# Nanobody substitutions at the surface of ribosomal protein uL24

A site that mixes charged and nonpolar side chains poses a chemical problem: a binder must shield the nonpolar groups from water while replacing the hydrogen bonds that the charged ones lose. Here the site belongs to large ribosomal subunit protein uL24 from Pseudomonadota, and the binder is a nanobody. All structures and effects on binding are computed, so they are plausible estimates rather than measurements.

Target sequence: MKRIKSGDEVIVIAGKSKGHIGKVLRVIDDAVVVEGGNLIKKHIKPNPQKPENKGGIIAREAPLHVSNVAHYNPVTKKADKVGFKYLESNGVSKKVRYYKSNNEIIDRI

Starting nanobody: QVQLVESGGGLVQAGGSLRLSCAASGRISSILAIGWFRQAPGKERDIVAAIRWSTGLPYYADSVKGRFTISRDNAKNTVYLQMNSLKPEDTAVYYCNANRPSRSGSGYENSWGQGTQVTVSS

A model of the two together, with the target as the first chain:
Amino acid sequence: MKRIKSGDEVIVIAGKSKGHIGKVLRVIDDAVVVEGGNLIKKHIKPNPQKPENKGGIIAREAPLHVSNVAHYNPVTKKADKVGFKYLESNGVSKKVRYYKSNNEIIDRI
Amino acid sequence: QVQLVESGGGLVQAGGSLRLSCAASGRISSILAIGWFRQAPGKERDIVAAIRWSTGLPYYADSVKGRFTISRDNAKNTVYLQMNSLKPEDTAVYYCNANRPSRSGSGYENSWGQGTQVTVSS
């Protein structure tokens, strides 16, 4: 079970984007893309097939190594570590993630 | 959207007790947690204790475990912080905070109370 999944709230703990809090958009091997994090300029060429698309410079989230992000606990407003535990329901054991600081289950809703 | 009114601060001798109250009103149905943060002069505002709204599970900072108790009165939408065995290091402005998820994606919305001063004399 991966520590960080798409949709998780994370805080960047190292690098240029240190301190940024955002949602994980996707996970790529040992890297994550965080909404609004690690922005880089991307030059978009004009597309003659789409005249409305004139190109330009846009900002895009670039991947961050997973070691540079931590889970963000909104209750404590701090980076937090996650643990894994099993919950029993109707005879079925499910592995879930939880914030170690307050034992809150991460899998919300 | 969420209004928070703190009360119960004051001056107390070391070893004494105080009880803080935080009454919540307004759009409280989506609250994730209500808690207490404190800020001493020249220091960052830091968490003291919080209670998860849906489960009633409390959190305590290590510095207050065993001395402080957070509780909730659901009928009054009020959260209490019972502070026992107070130390001069507990002197700070105590702020109530309500936290709820942002509607539009990642992120969280916070409401803060006005703060109540707690002063513990040696």
């Amino acid at each position: 079970m991966k520590r960080i999944k798409s949709g998780d709230e994370v805080i960047v703990i190292a690098g240029k984007s240190k301190g940024h809090i955002g949602k994980v958009l996707r996970v790529i091997d040992d890297a994550v893309v965080v909404e609004g994090g690690n922005l880089i300029k991307k030059h978009i060429k004009p597309n003659p097939q789409k005249p409305e698309n004139k190109g330009g410079i846009i900002a895009r989230e670039a991947p961050l190594h997973v070691s540079n992000v931590a889970h963000y606990n909104p209750v404590t407003k701090k980076a937090d570590k996650v643990g894994f535990k099993y919950l029993e329901s109707n005879g079925v054991s499910k592995k879930v993630r939880y914030y170690k600081s307050n034992n809150e289950i991460i899998d919300r809703i | 959207q969420v209004q928070l009114v703190e009360s119960g601060g004051g001056l107390v001798q070391a070893g004494g007790s105080l009880r803080l109250s935080c009454a919540a009103s307004g759009r409280i149905s989506s609250i994730l947690a209500i808690g207490w943060f404190r800020q001493a002069p020249g220091k960052e505002r830091d968490i003291v204790a919080a209670i998860r709204w849906s489960t009633g599970l409390p959190y305590y900072a290590d510095s207050v475990k065993g001395r402080f108790t957070i509780s909730r009165d659901n009928a009054k939408n009020t959260v209490y912080l019972q502070m026992n065995s107070l130390k001069p290091e507990d002197t700070a402005v105590y702020y109530c905070n309500a936290n709820r998820p942002s509607r539009s994606g990642s992120g969280y919305e916070n409401s803060w109370g006005q703060g109540t001063q707690v002063t513990v004399s040696s």

Numbering is sequential along each chain, not by an antibody scheme. Each round modifies the best design so far, the incumbent, and is compared with it.

## The binder's CDR loops

Round 1 combines Y59R+S106A, in CDR2 and CDR3. The starting design has no reliable placement on the target, so neither old residue has known partners. Predicted binding is weaker, and the variant is also unplaced.

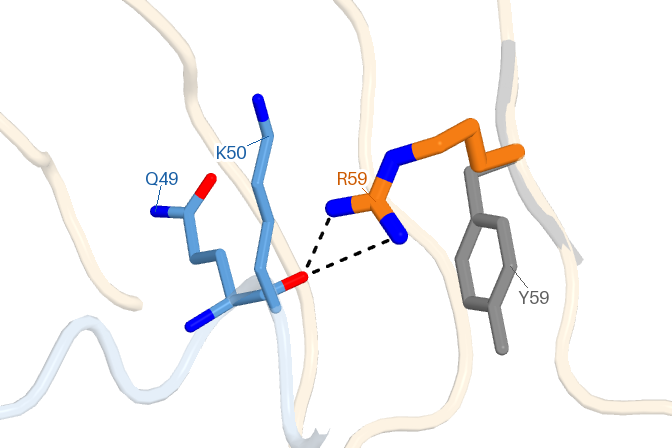
Y59R near target Gln49 and Lys50, with the old binder overlaid on the new pose (old side chains gray, new ones orange, target residues blue). Here and below, any dashes link polar atoms that lie close in one sampled model; only those that persist from model to model count as bonds in the text.

Round 2, L32Y+Y108V, adds an aromatic ring to CDR1 and removes one from CDR3, both at positions without defined contacts. Predicted affinity decreases. No dependable pose emerges to explain why.

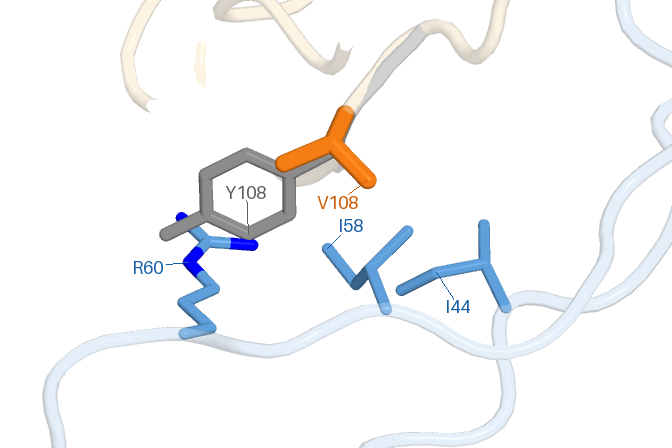
Y108V near target Ile44, Ile58 and Arg60, with the old binder overlaid on the new pose.

In round 3, A33V enlarges a CDR1 alanine whose partners are unknown. The result is weaker predicted binding, with the pose still uncertain. This position may have little room for a branched side chain.

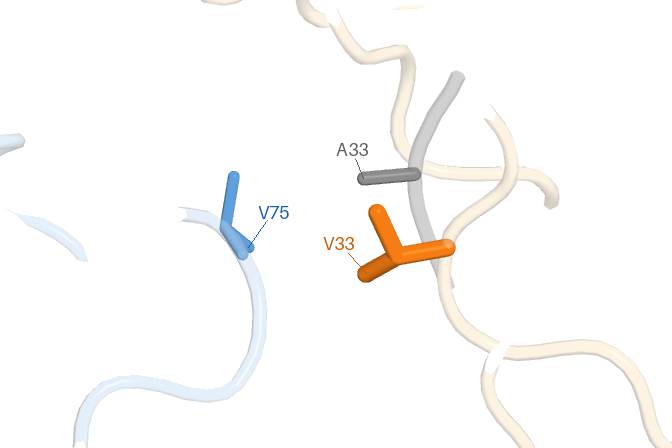
A33V near target Val75.

Round 4 rewrites an unplaced stretch of CDR3 with S106D+G107S+Y108R. Predicted affinity decreases, and the added charges find no identifiable partners.

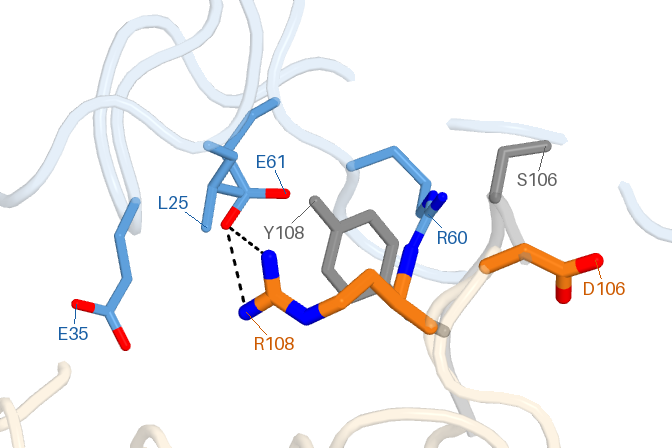
Y108R and S106D near target Glu35, Arg60 and Glu61, with the old binder overlaid on the new pose.

Round 5 applies G56N+S106Y+N110T across CDR2 and CDR3, again without established contacts. The variant is predicted to bind more weakly, and its unresolved pose offers no explanation.

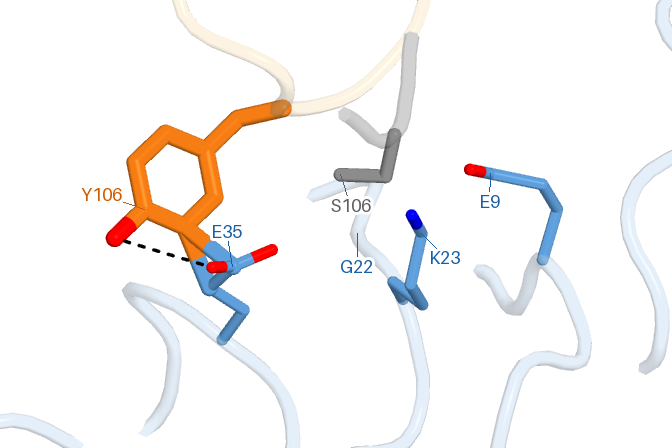
S106Y near target Glu9, Lys23 and Glu35.

Round 6, L32P+S106G+Y108R, stiffens CDR1, loosens CDR3 and exchanges a ring for a charge, all where partners are unknown. Predicted affinity decreases without a settled pose. The starting design remains the incumbent.

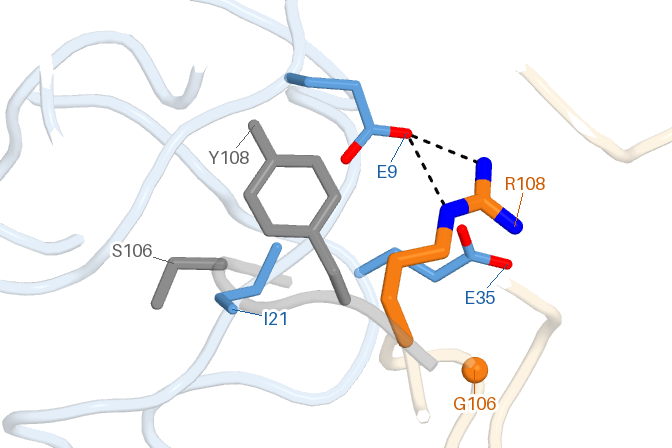
Y108R and S106G near target Glu9, Ile21 and Glu35, with the old binder overlaid on the new pose.

Round 7 shortens the same unplaced CDR1 leucine with L32V. Predicted affinity increases sharply, and the variant becomes the incumbent. The nanobody now adopts a credible pose, with its Val32 against target Pro74. A compact nonpolar side chain probably fits the proline ring better than the longer leucine does.

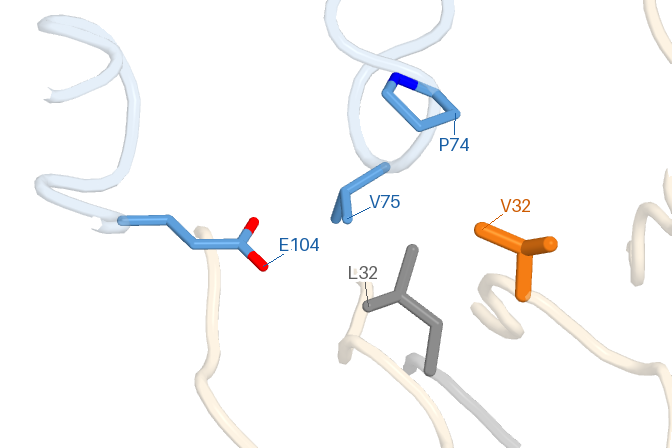
L32V near target Pro74, Val75 and Glu104.

Round 8 tests T55S+N99Y. Binder Thr55 in CDR2 has no persistent contact, while Asn99 in CDR3 hydrogen-bonds to the backbone of target Pro74. Predicted binding is much weaker, and the pose becomes unreliable. Losing that hydrogen bond may matter in this background, but the two substitutions cannot be separated.

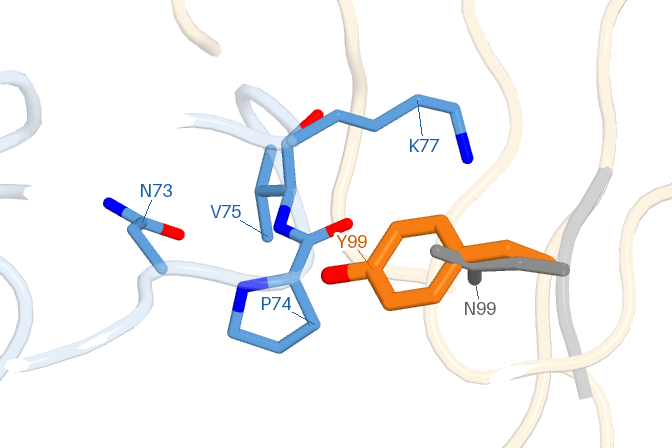
N99Y near target Pro74, Val75 and Lys77, with the variant overlaid on the earlier pose.

## Around target Glu104 and Lys77

Round 9 makes R52S+N110D. In CDR2, Arg52 rests on target Val75 and forms a salt bridge with Glu104; in CDR3, Asn110 hydrogen-bonds to target Lys77. Predicted binding is stronger, and both substitutions carry forward. Asp110 now forms a salt bridge with Lys77, while binder Ser52 and Thr55 hydrogen-bond to Glu104. These gains apparently outweigh the loss of the arginine's contacts and of a salt bridge between binder Asp46 and target Lys78. The new charge pair is a plausible cause, though it is not tested alone.

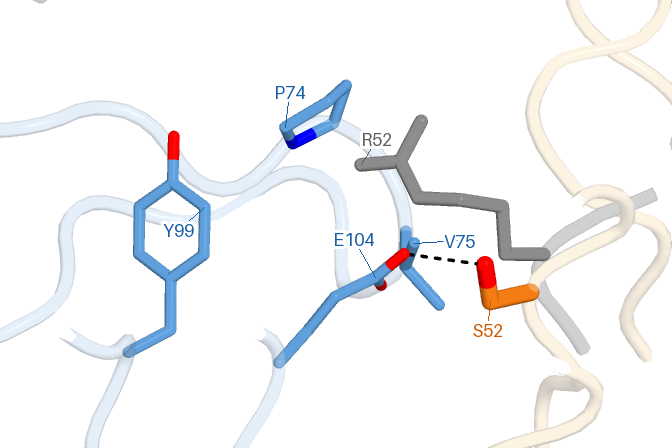
R52S near target Pro74, Val75 and Glu104.

Round 10 introduces L57V+N99Y+P101R. Binder Leu57 lies against target Glu104, Asn99 bonds to the Pro74 backbone, and Pro101 has no lasting partner. Predicted affinity is essentially unchanged, so the incumbent stays. Binder Tyr99 hydrogen-bonds to target Tyr72 and lies against Tyr72, Pro74 and Lys77. Val57 touches target Asn102 and Glu104, while Arg101 stays free. Contacts lost elsewhere, with target Val75, Thr76 and Ser101, may offset the gains.

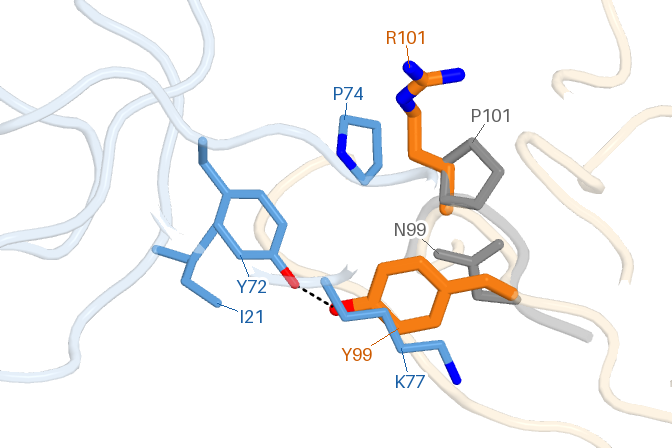
N99Y and P101R near target Ile21, Tyr72, Pro74 and Lys77.

Round 11, S52R+N99E+D110T, replaces the binder residues that bond to target Glu104, the Pro74 backbone and Lys77, respectively. Predicted affinity decreases. Arg52 regains its salt bridge and Glu99 pairs with Lys77, but Thr110 offers that lysine only a hydrogen bond. Binder Asn97 lets go of Lys77, and Thr55 of Glu104. An acid may serve better at position 110 than at 99.

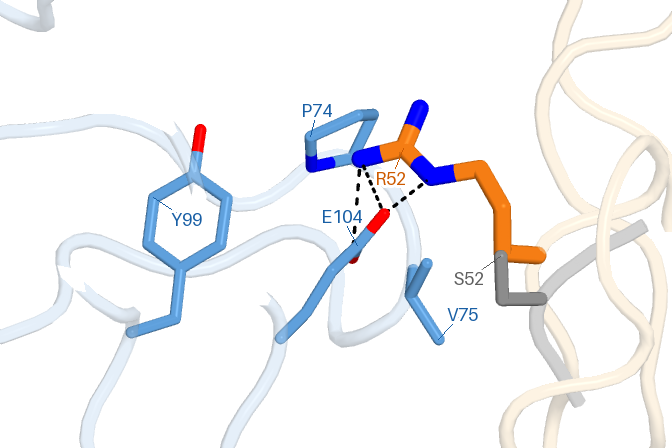
S52R near target Pro74, Val75 and Glu104.

Round 12 combines S52R+L57V+N99Y. Binder Ser52 and Leu57 both contact target Glu104, and Asn99 bonds to the Pro74 backbone. Predicted affinity increases, giving a new incumbent. Arg52 spans target Pro74 and Val75 and pairs with Glu104, which Val57 also touches. Binder Tyr99 repeats its round 10 contacts, and Gly107 gains a backbone-to-backbone hydrogen bond with target Ile21.

The variant differs from that of round 10 only at positions 52 and 101, which suggests that the arginine and tyrosine work well together. The contrast with round 8 implies that the tyrosine's value depends on the surrounding sequence.

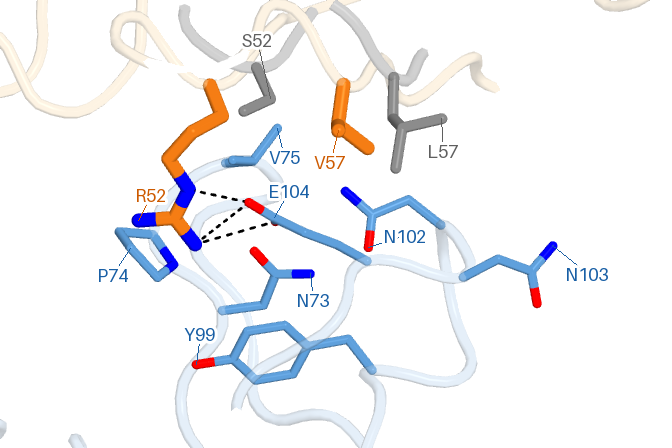
S52R and L57V near target Pro74, Val75, Asn102 and Glu104.

Round 13 applies A33L+P58S+Y99I. Binder Ala33 sits against target Val75, Pro58 grazes Asn102, and Tyr99 engages Tyr72, Pro74 and Lys77. Predicted binding is far weaker, with no trustworthy pose. Leucine may crowd Val75, consistent with round 3, and isoleucine lacks the tyrosine's ring and hydroxyl. The share of each substitution is unknown.

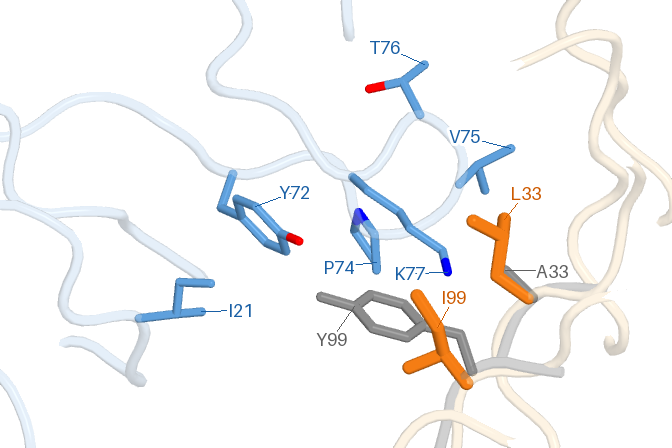
Y99I and A33L near target Tyr72, Pro74, Val75 and Lys77, with the variant overlaid on the earlier pose.

## Target Glu9 and the binder's CDR2 and CDR3

In round 14, I28T+P101R alters two binder residues that make no regular contact. Predicted affinity holds level, and the incumbent is retained. Thr28 remains free, and Arg101 forms a salt bridge with target Glu9. Binder Tyr108 loses its packing against Glu9, and Ile47 against Thr76, so the new bridge may merely trade one interaction for others.

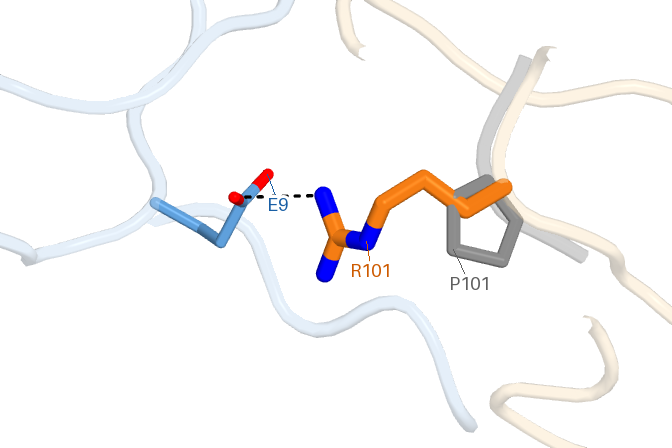
P101R near target Glu9.

Round 15 reverses a charge with R52E, where the arginine covers target Pro74 and Val75 and pairs with Glu104. Predicted affinity decreases steeply, and the model can no longer place the binder with confidence. Because neutral serine is tolerated here in earlier designs, repulsion from Glu104 probably adds to the cost of the lost contacts.

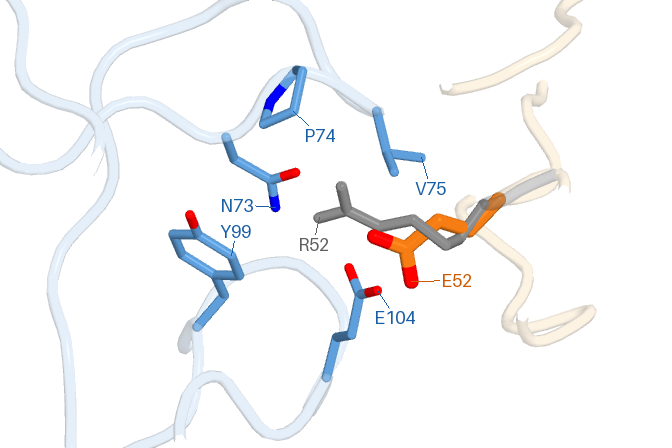
R52E near target Pro74, Val75 and Glu104, with the variant overlaid on the earlier pose.

Round 16 tests T55S+R100I+P101R. Binder Thr55 only brushes target Glu104, and Arg100 and Pro101 have no stable partners. Predicted binding is about as strong as before, and the incumbent stands. Ser55 and Arg101 skim Glu104 and Glu9, respectively, and Ile100 stays free. These positions appear peripheral, although a few contacts elsewhere lapse, including the backbone bond to target Ile21.

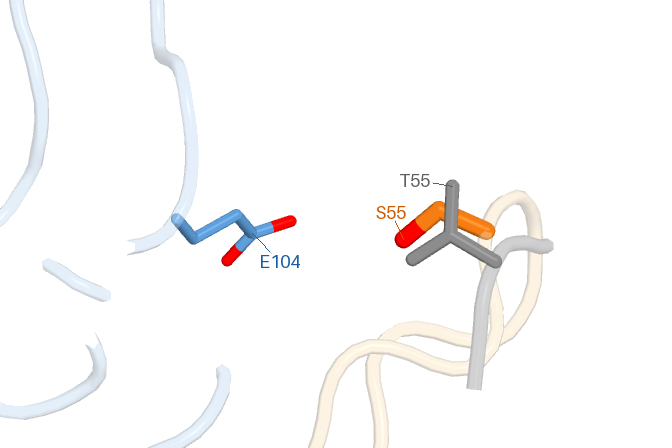
T55S near target Glu104.

Round 17 makes G105L+Y108V+D110W. Binder Gly105 lightly touches target Glu35, and Asp110 pairs with Lys77. Tyr108 hydrogen-bonds to target Glu9 and lies against Glu9, Ile21, Tyr72 and Pro74. Predicted binding is much weaker, and the pose is no longer defined. Removing both a broad aromatic contact and a salt bridge could explain this, as could the added bulk.

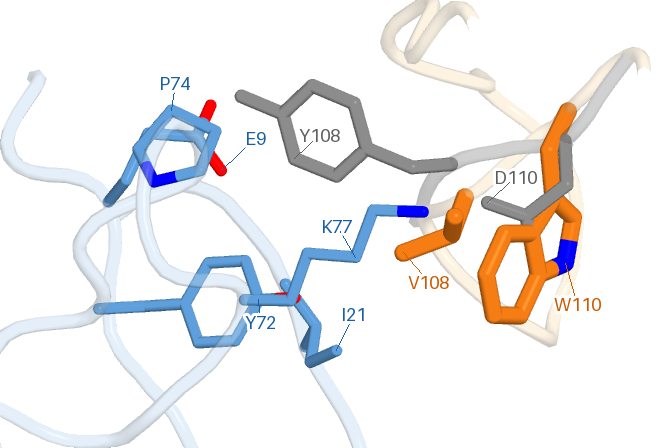
D110W and Y108V near target Glu9, Tyr72 and Lys77, with the variant overlaid on the earlier pose.

## What the target wants from a binder

The best design is that of round 12, carrying L32V+L57V+N99Y+N110D. Its interface is modelled with confidence, and its predicted binding is far stronger than that of the start.

Final nanobody: QVQLVESGGGLVQAGGSLRLSCAASGRISSIVAIGWFRQAPGKERDIVAAIRWSTGVPYYADSVKGRFTISRDNAKNTVYLQMNSLKPEDTAVYYCNAYRPSRSGSGYEDSWGQGTQVTVSS

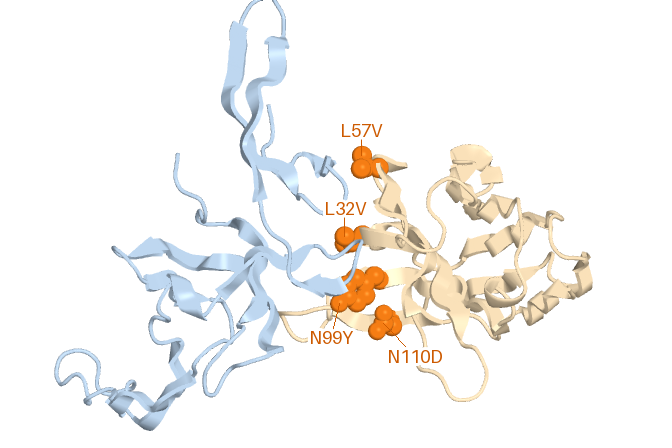
The final complex, with the target pale blue, the binder pale orange and side chains that differ from the start as orange spheres.

The predictions favor compact nonpolar side chains against target Pro74 and Val75: binder Val32, Ala33 and Ala50. They favor tyrosines at binder positions 99 and 108, whose rings cover target Tyr72 and Pro74 while their hydroxyls can supply hydrogen bonds. Binder Ile47 and Tyr59 extend the packing to target Thr76.

Charges are favored where they complement the target: binder Arg52 opposite Glu104, and Asp110 opposite Lys77, which binder Phe37 and Asn97 also contact. Extra charge at binder position 101 brings no evident predicted gain.

The clearest things to avoid are an acid at binder position 52 and a return to leucine at 32. The predictions also argue against enlarging Ala33 and, from combined substitutions only, against replacing Tyr99 or Tyr108 with aliphatic residues or removing the charge of Asp110.